# Designing a minibinder for an Acetobacteraceae PAS domain-containing protein

The target, a PAS domain-containing protein from Acetobacteraceae: MPNLSFAETGQKNSPIICDDAIVRVHRSGIIELWDDNAVQMFGFAAEEAIGKSLDLIIPEKLRERHWKGWSYVVEQGVTGFNSDRTLTVPALRRNGSQIVVVFNMDIIRNHSGNIDAIKVVFRDIRKQP

The starting minibinder: ESKFFKNKEELKEFLKSARKNLEELKKAREEYTRDQLAEAYVDMRDDFYDFIENNFGGSKNADEAFDIMQDVMDEFADFILERQ

Folding the sequences together gives this model.
Amino acid sequence: MPNLSFAETGQKNSPIICDDAIVRVHRSGIIELWDDNAVQMFGFAAEEAIGKSLDLIIPEKLRERHWKGWSYVVEQGVTGFNSDRTLTVPALRRNGSQIVVVFNMDIIRNHSGNIDAIKVVFRDIRKQP
Amino acid sequence: ESKFFKNKEELKEFLKSARKNLEELKKAREEYTRDQLAEAYVDMRDDFYDFIENNFGGSKNADEAFDIMQDVMDEFADFILERQ
């Protein structure tokens, strides 16, 4: 039987697992997609989150720095964090408590090649495959 | 400026102490759950944020200080993730 292990790729990043939260954010910073894992992770129902600013999960004191980095990504068409390091931040849940999330970002372009949105995949640091 | 240099040096000394504590935690890693380490991450980041605001608040230098802090917090996160 064939062995389909991908451990030989040498990548440090884990593949997307079933507990990973998938969120799509329009270039304006407005949430467009909020999957069931995001509901479980952050505590906001999809109808509460979709149409809101991503500020929803960003601790207030970190928002200015977040949006500065966001503008760079949207304007330059690069993530700005092409590092082998794990990217982590604290995030807010609906009840006001903080969790630590590990995340990555993929740029989504429209048919004209312009940046339309950013797909963000979050993992709670306490969860593992 | 000498004031900026002093504050940046104080941040580096704090970060060295935090990294030393991480090394001690690694030696006793079986004593801590991932939940406990995640709580420590939040507490440490809050302490770093408060330090930076008190010493660099509202200045252009704060961005550089936050970049340094993020590097250390990423190393802590790597340790937490290795705790399986």

All structures here are modeled, and every effect on binding is a prediction, not a measurement.

## Helices 2 and 3 against the target's strands and basic residues

What does Y41S do in the binder's helix 2, where tyrosine hydrogen-bonds to target T88 and lies against T88 and V100? Predicted affinity is lower, so the starting design remains the parent, on which each variant is built. Serine only grazes target V100, and the binder shifts, bringing its R45 onto T88 and V100. A small side chain probably cannot cover this strand surface.

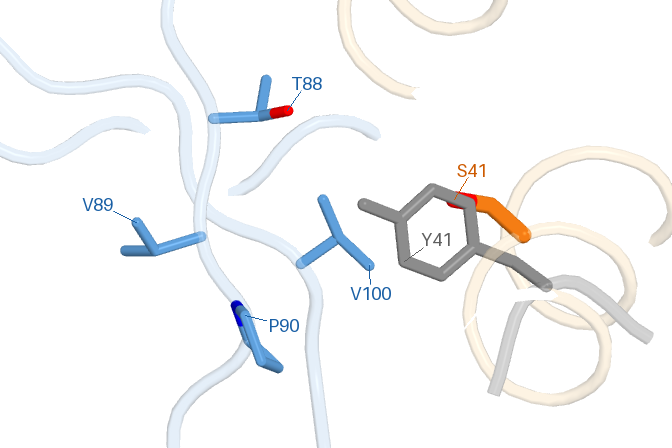
Y41S near target T88, V89, P90 and V100, with the old side chain gray, the new one orange and target residues blue. Each close-up shows one of several predicted models, with close polar atoms joined by dashes; the text follows the consensus of the predictions, so the two can differ.

How does D46Q+D63E+D78T fare, given that the first two aspartates form salt bridges with target K61 and K68, and the third hydrogen-bonds to target T86? It is expected to be a weaker binder and is dropped. The new E63 and T78 preserve their interactions, while Q46 hardly reaches K61. That lost pairing may matter, but no replacement is tested alone.

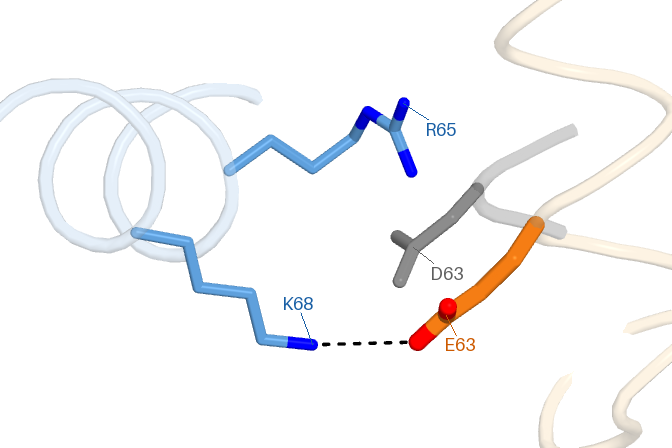
D63E beside target R65 and K68.

What follows from D50W+F66Y, where the binder's D50 brushes target K61 and its F66 rests on target R65? The pair is predicted to be tolerated, without gain, and the parent stays. Tryptophan is just as distant from K61, and tyrosine still offers R65 a ring. The binder's Y49 loses its hydrogen bond to the K61 backbone and its contact with target L62, at little apparent net cost.

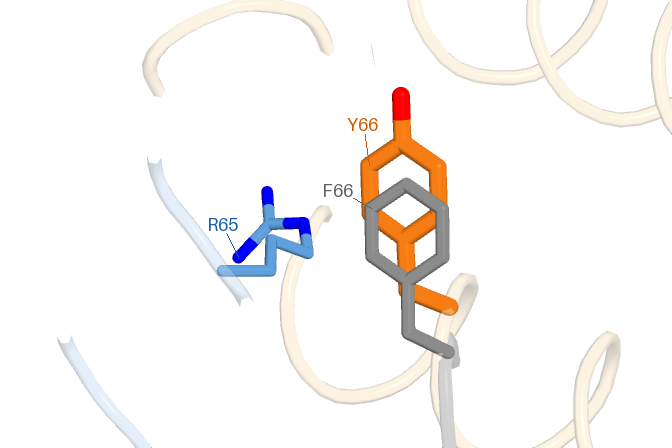
F66Y beside target R65.

What about Y41D+D71Y+A77V? In the parent, Y41 covers target T88 and V100, D71 makes a backbone hydrogen bond with target R85, and A77 sits against T88. The variant is predicted to bind worse and is set aside. No reliable pose emerges, so its contacts are unknown. Exchanging the ring at 41 for a charge is a plausible cause, though either other replacement could contribute.

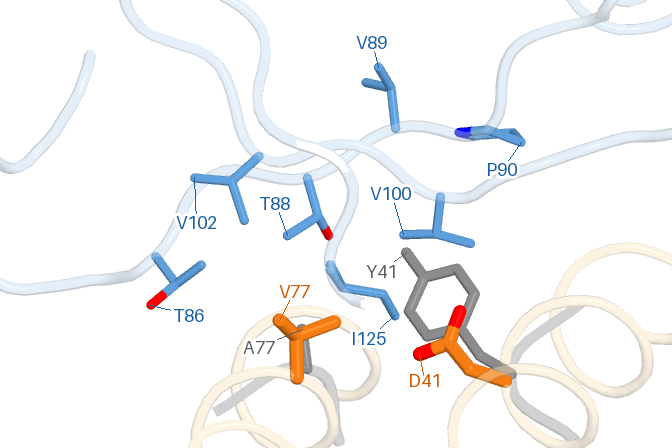
A77V and Y41D among target T86, T88, V89, P90, V100 and I125.

Where does R34Q+Y41I lead, when the binder's R34 lies along target R126 and hydrogen-bonds to target Q128, and its Y41 covers the strands? Predicted affinity is much lower, and the parent is kept. The model cannot place this binder with confidence. Branched isoleucine may be a poor substitute for a flat ring, but its effect cannot be separated from the loss of arginine.

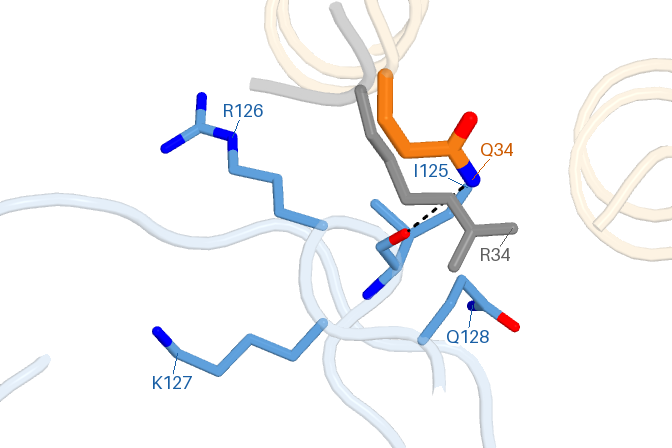
R34Q beside target I125, R126, K127 and Q128.

## The binder's acidic positions and their neighbors

What is the effect of D71T, at the helix 3 position that makes a backbone hydrogen bond with target R85? Predicted affinity is about the same, and the parent stands. Threonine has no lasting contact, and the binder's Q70 loses its bond to the target T88 backbone. New contacts from the binder's R34 and L81 to target Q128 may compensate.

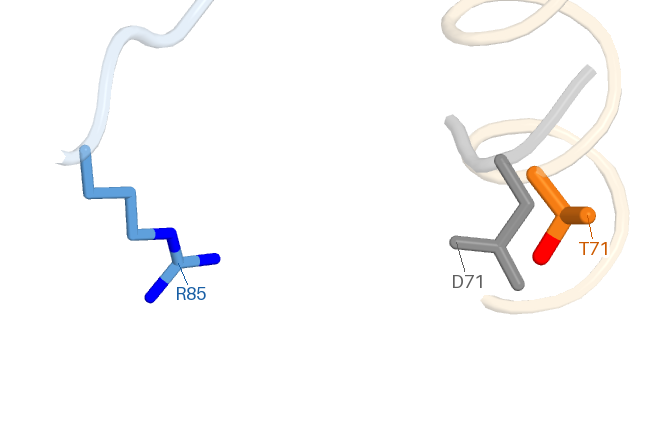
D71T near target R85.

What happens with D63R, which replaces the aspartate paired with target K68? It is predicted to destabilize the complex severely and is discarded. There is no trustworthy pose to inspect, but the likely problem is repulsion from placing a positive charge beside target R65 and K68.

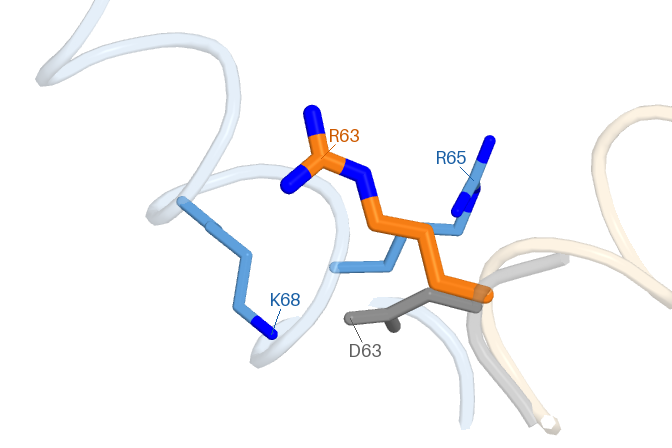
D63R beside target R65 and K68, with the variant overlaid on the parent's pose.

How does D46S+L81E compare, when the binder's D46 forms a salt bridge with target K61 and its L81 touches target V102 and I125? This variant is expected to be a stronger binder and becomes the parent. S46 hydrogen-bonds to K61, while E81 retains contact with I125 and gains a salt bridge to target R123, although the binder's R34 now sits near that same positive charge. Glutamate seems suited to a site with both nonpolar and basic neighbors, but the gain belongs to the pair.

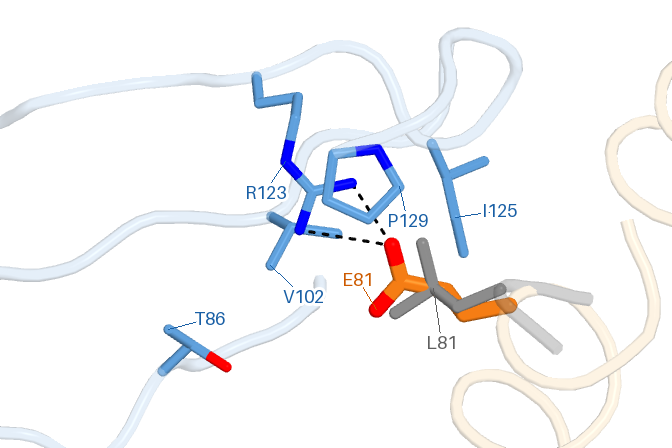
L81E among target T86, V102, R123, I125 and P129.

## Packing around the target's P90, R65 and I125

What does V42T do to a helix 2 position that leans on target Q98? The variant is predicted to bind worse and is not retained. The binder moves, and threonine hydrogen-bonds to Q98 while touching target P59, K61, L62 and P90. Meanwhile the binder's R34 loses its bond to the target I125 backbone, and its D35 leaves target R126. The hydroxyl may favor a placement that costs more elsewhere than it gains locally.

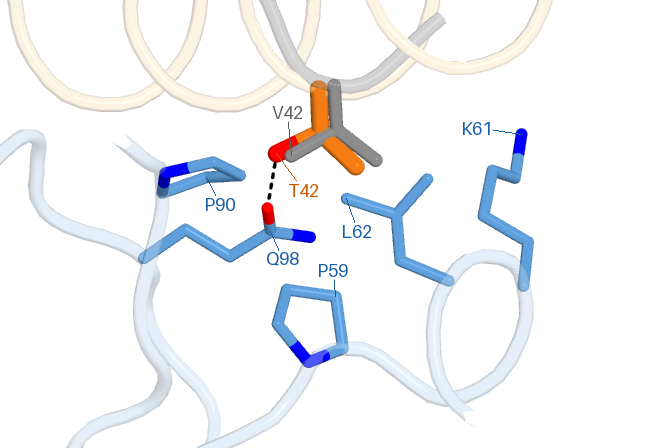
V42T among target P59, K61, L62, P90 and Q98, with the parent overlaid on the variant's pose.

What comes of F66P, at the ring that rests on target R65? The replacement is predicted to be highly damaging, so the parent stays. No dependable pose is found. Proline removes the ring and lacks the backbone NH that a helix needs, so it probably distorts helix 3 as well.

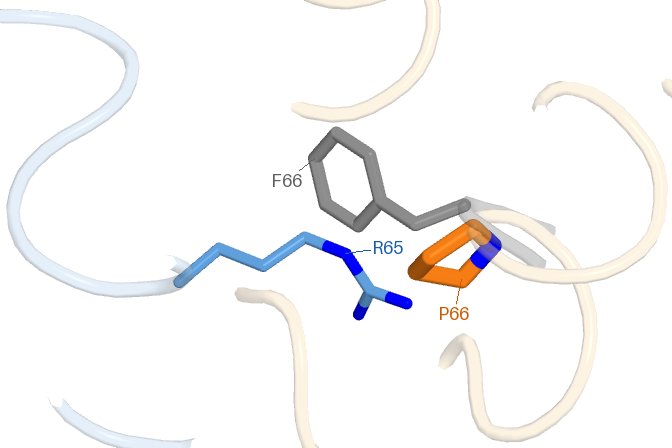
F66P near target R65, with the variant superimposed on the parent's pose.

And R45Y, where the binder's arginine hydrogen-bonds to the backbone of target T88 and touches target P90? Predicted affinity is higher, making this the new parent. Tyrosine gives up the hydrogen bond but contacts both P90 and target L62. An aromatic ring probably suits these nonpolar residues better, and it removes a positive charge facing a target rich in basic side chains.

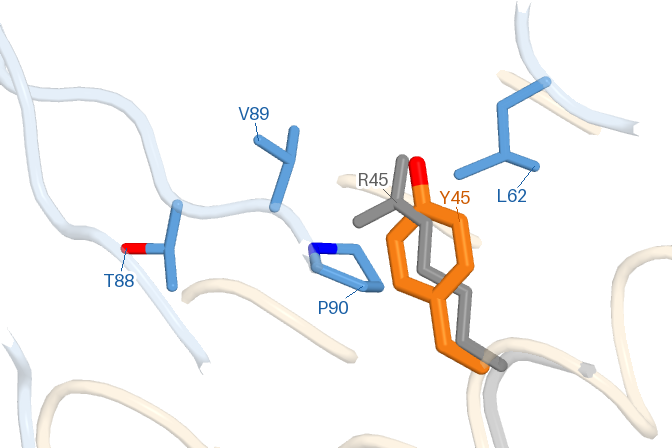
R45Y among target L62, T88, V89 and P90.

How does A38I affect a position where alanine touches target R126? It is predicted to be tolerated, with no clear benefit, and is not adopted. Isoleucine also reaches target I125, while the binder's D35 pairs with R126 and its Q70 touches target L87. These added contacts do not explain the unchanged result.

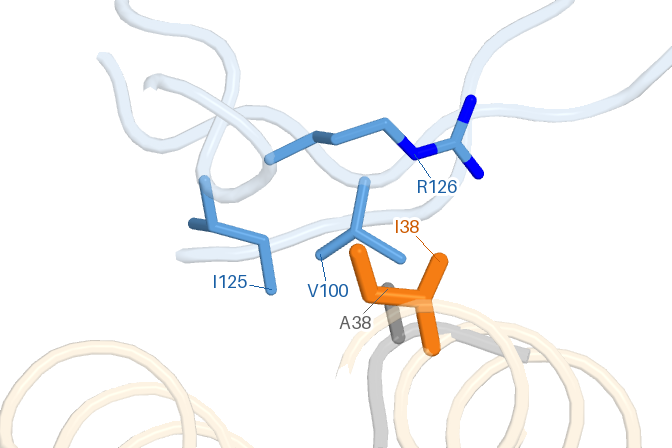
A38I near target V100, I125 and R126.

What does the same exchange do in helix 3, as A77I, where alanine sits against target T88? This variant is expected to be a far weaker binder and is dropped. Isoleucine contacts both T88 and target I125, so contact alone does not account for the loss. The space may be too tight, and a bulky branched side chain could keep the helix from seating well.

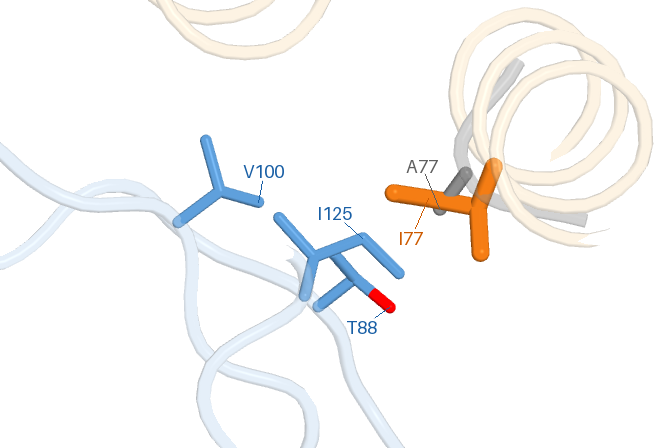
A77I among target T88, V100 and I125.

## The helix 2 rings and the surrounding rim

What is the result of Y49F+D63N+E81S? The parent's Y49 hydrogen-bonds to the target K61 backbone and touches K61, L62 and R65. Its D63 forms salt bridges with target R65 and K68, and its E81 pairs with target R123 and touches I125.

Predicted affinity barely changes, and the parent is kept. F49 still lies on K61 and L62, N63 hydrogen-bonds to R65, and S81 makes only glancing contact. A new salt bridge from the binder's D35 to target R126 may offset some losses. Neither original acid appears indispensable in this combination.

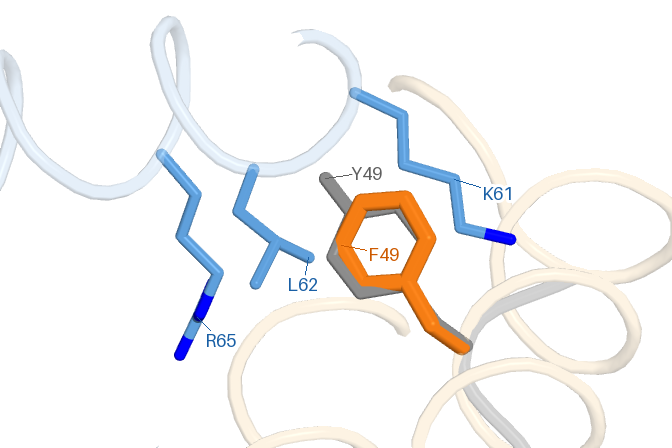
Y49F beside target K61, L62 and R65.

What about Y41F, where tyrosine now hydrogen-bonds to the target T88 backbone and covers T88, V89, P90 and V100? The variant is predicted to bind about equally well, and tyrosine stays. Phenylalanine loses the hydrogen bond but covers the same residues. Taken with the serine result, this suggests that the ring matters more than its hydroxyl.

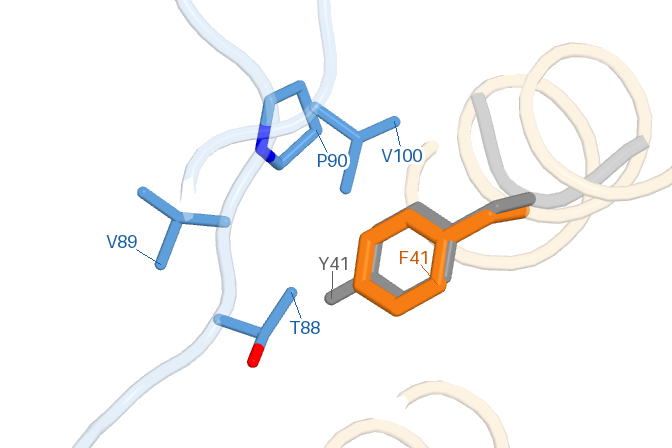
Y41F against target T88, V89, P90 and V100.

How does A38V+S46T+D50N fare, when the binder's A38 touches target R126, and its S46 and D50 hold target K61 by a hydrogen bond and a salt bridge? It is predicted to destabilize the complex greatly and is set aside. The binder shifts, leaving V38 barely at target Q98, T46 on target L62 and N50 bonded to target R65. The binder's Y49 also releases the K61 backbone, D63 loses R65, and I80 leaves target I125. Losing the hold on K61 may drive the movement, though no single replacement can be blamed.

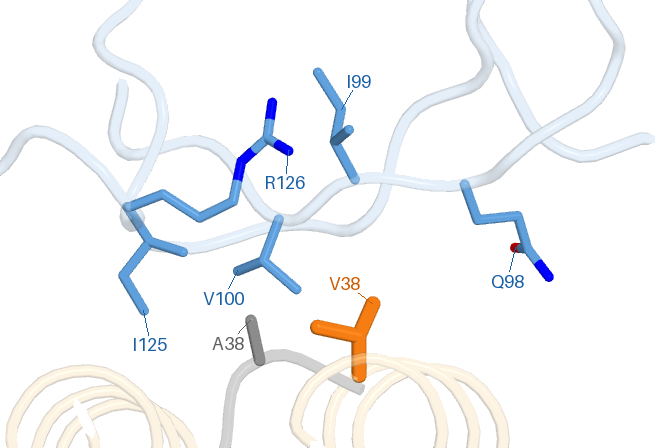
A38V near target Q98, I99, V100, I125 and R126.

What follows from V42L+Y49H+D78E? In the parent, V42 touches target Q98, Y49 bonds to the target K61 backbone and touches K61, L62 and R65, and D78 has no persistent partner.

The combination is predicted to be advantageous and becomes the parent. L42 spans target P90, Q98 and V100, H49 keeps the backbone bond and the packing on K61 and L62, and E78 reaches target T86 with a hydrogen bond. The binder's Y41 also gains bonds to target T88 and the V89 backbone. Longer side chains at 42 and 78 plausibly close gaps, but their separate contributions are unknown.

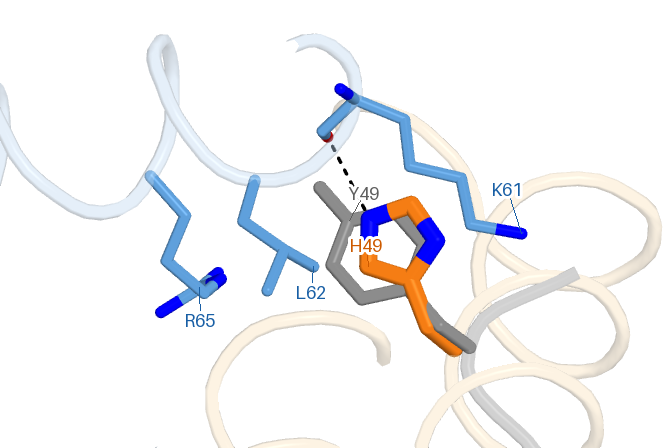
Y49H beside target K61, L62 and R65.

What does A62E+A77G do, where the binder's A62 grazes target R65 and its A77 rests on target T88? Predicted affinity is essentially unchanged, so the parent stands. E62 forms no salt bridge, and G77 hardly meets the target. The binder's Y41 and D74 lose hydrogen bonds to T88, perhaps balanced by new packing of its D35 on target R126 and its E81 on target V102. Position 77 seems to accept shrinking more readily than enlargement.

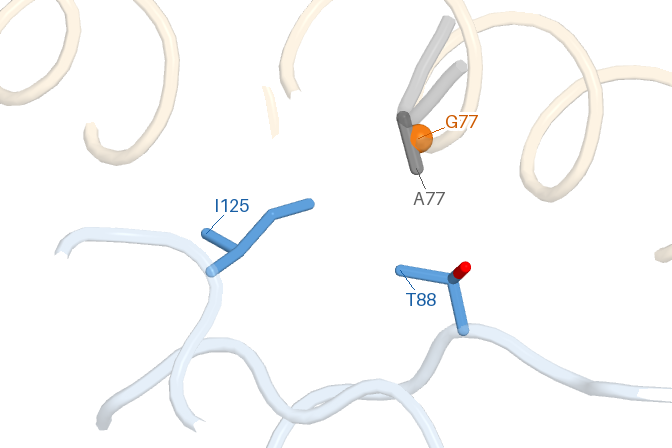
A77G near target T88 and I125.

## The interface as a whole

The best design carries V42L+R45Y+D46S+Y49H+D78E+L81E. It has a confidently modeled interface and is predicted to bind far better than the starting design.

Its sequence: ESKFFKNKEELKEFLKSARKNLEELKKAREEYTRDQLAEAYLDMYSDFHDFIENNFGGSKNADEAFDIMQDVMDEFAEFIEERQ

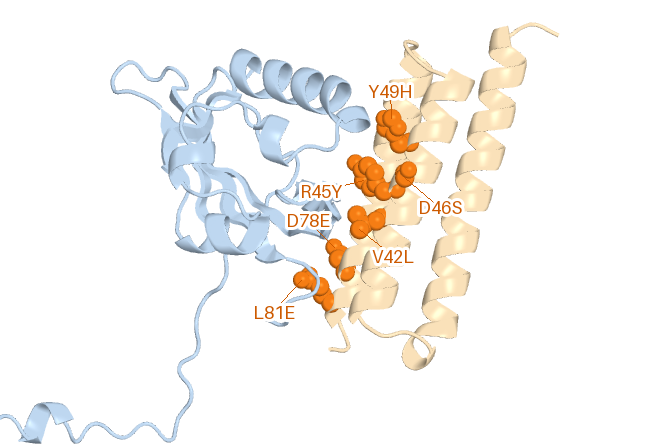
The final complex, with the target pale blue, the binder pale orange and side chains that differ from the start as orange spheres.

The predictions favor covering the target's T88, P90, V100 and L62 with rings and nonpolar side chains from helix 2. That means tyrosine or phenylalanine at binder position 41, tyrosine at 45 and, as part of a combined change, leucine at 42. A ring at binder position 49 lies on target K61 and L62, and another at 66 meets target R65.

Around this center, the models favor acidic or polar partners for the target's basic residues. The binder's S46 and D50 hold K61, D63 meets R65 and K68, D71 and D74 pair with R85, and E81 reaches R123. The binder's Q70, D74 and E78 supply hydrogen bonds to target T88 and T86, while its R34, A38 and I80 contact target I125 and R126. Several polar contacts appear expendable, and added contacts do not always raise predicted affinity.

The predictions favor keeping binder position 77 small, and they argue against losing the ring at 41, or placing threonine at 42, a positive charge at 63 or proline at 66.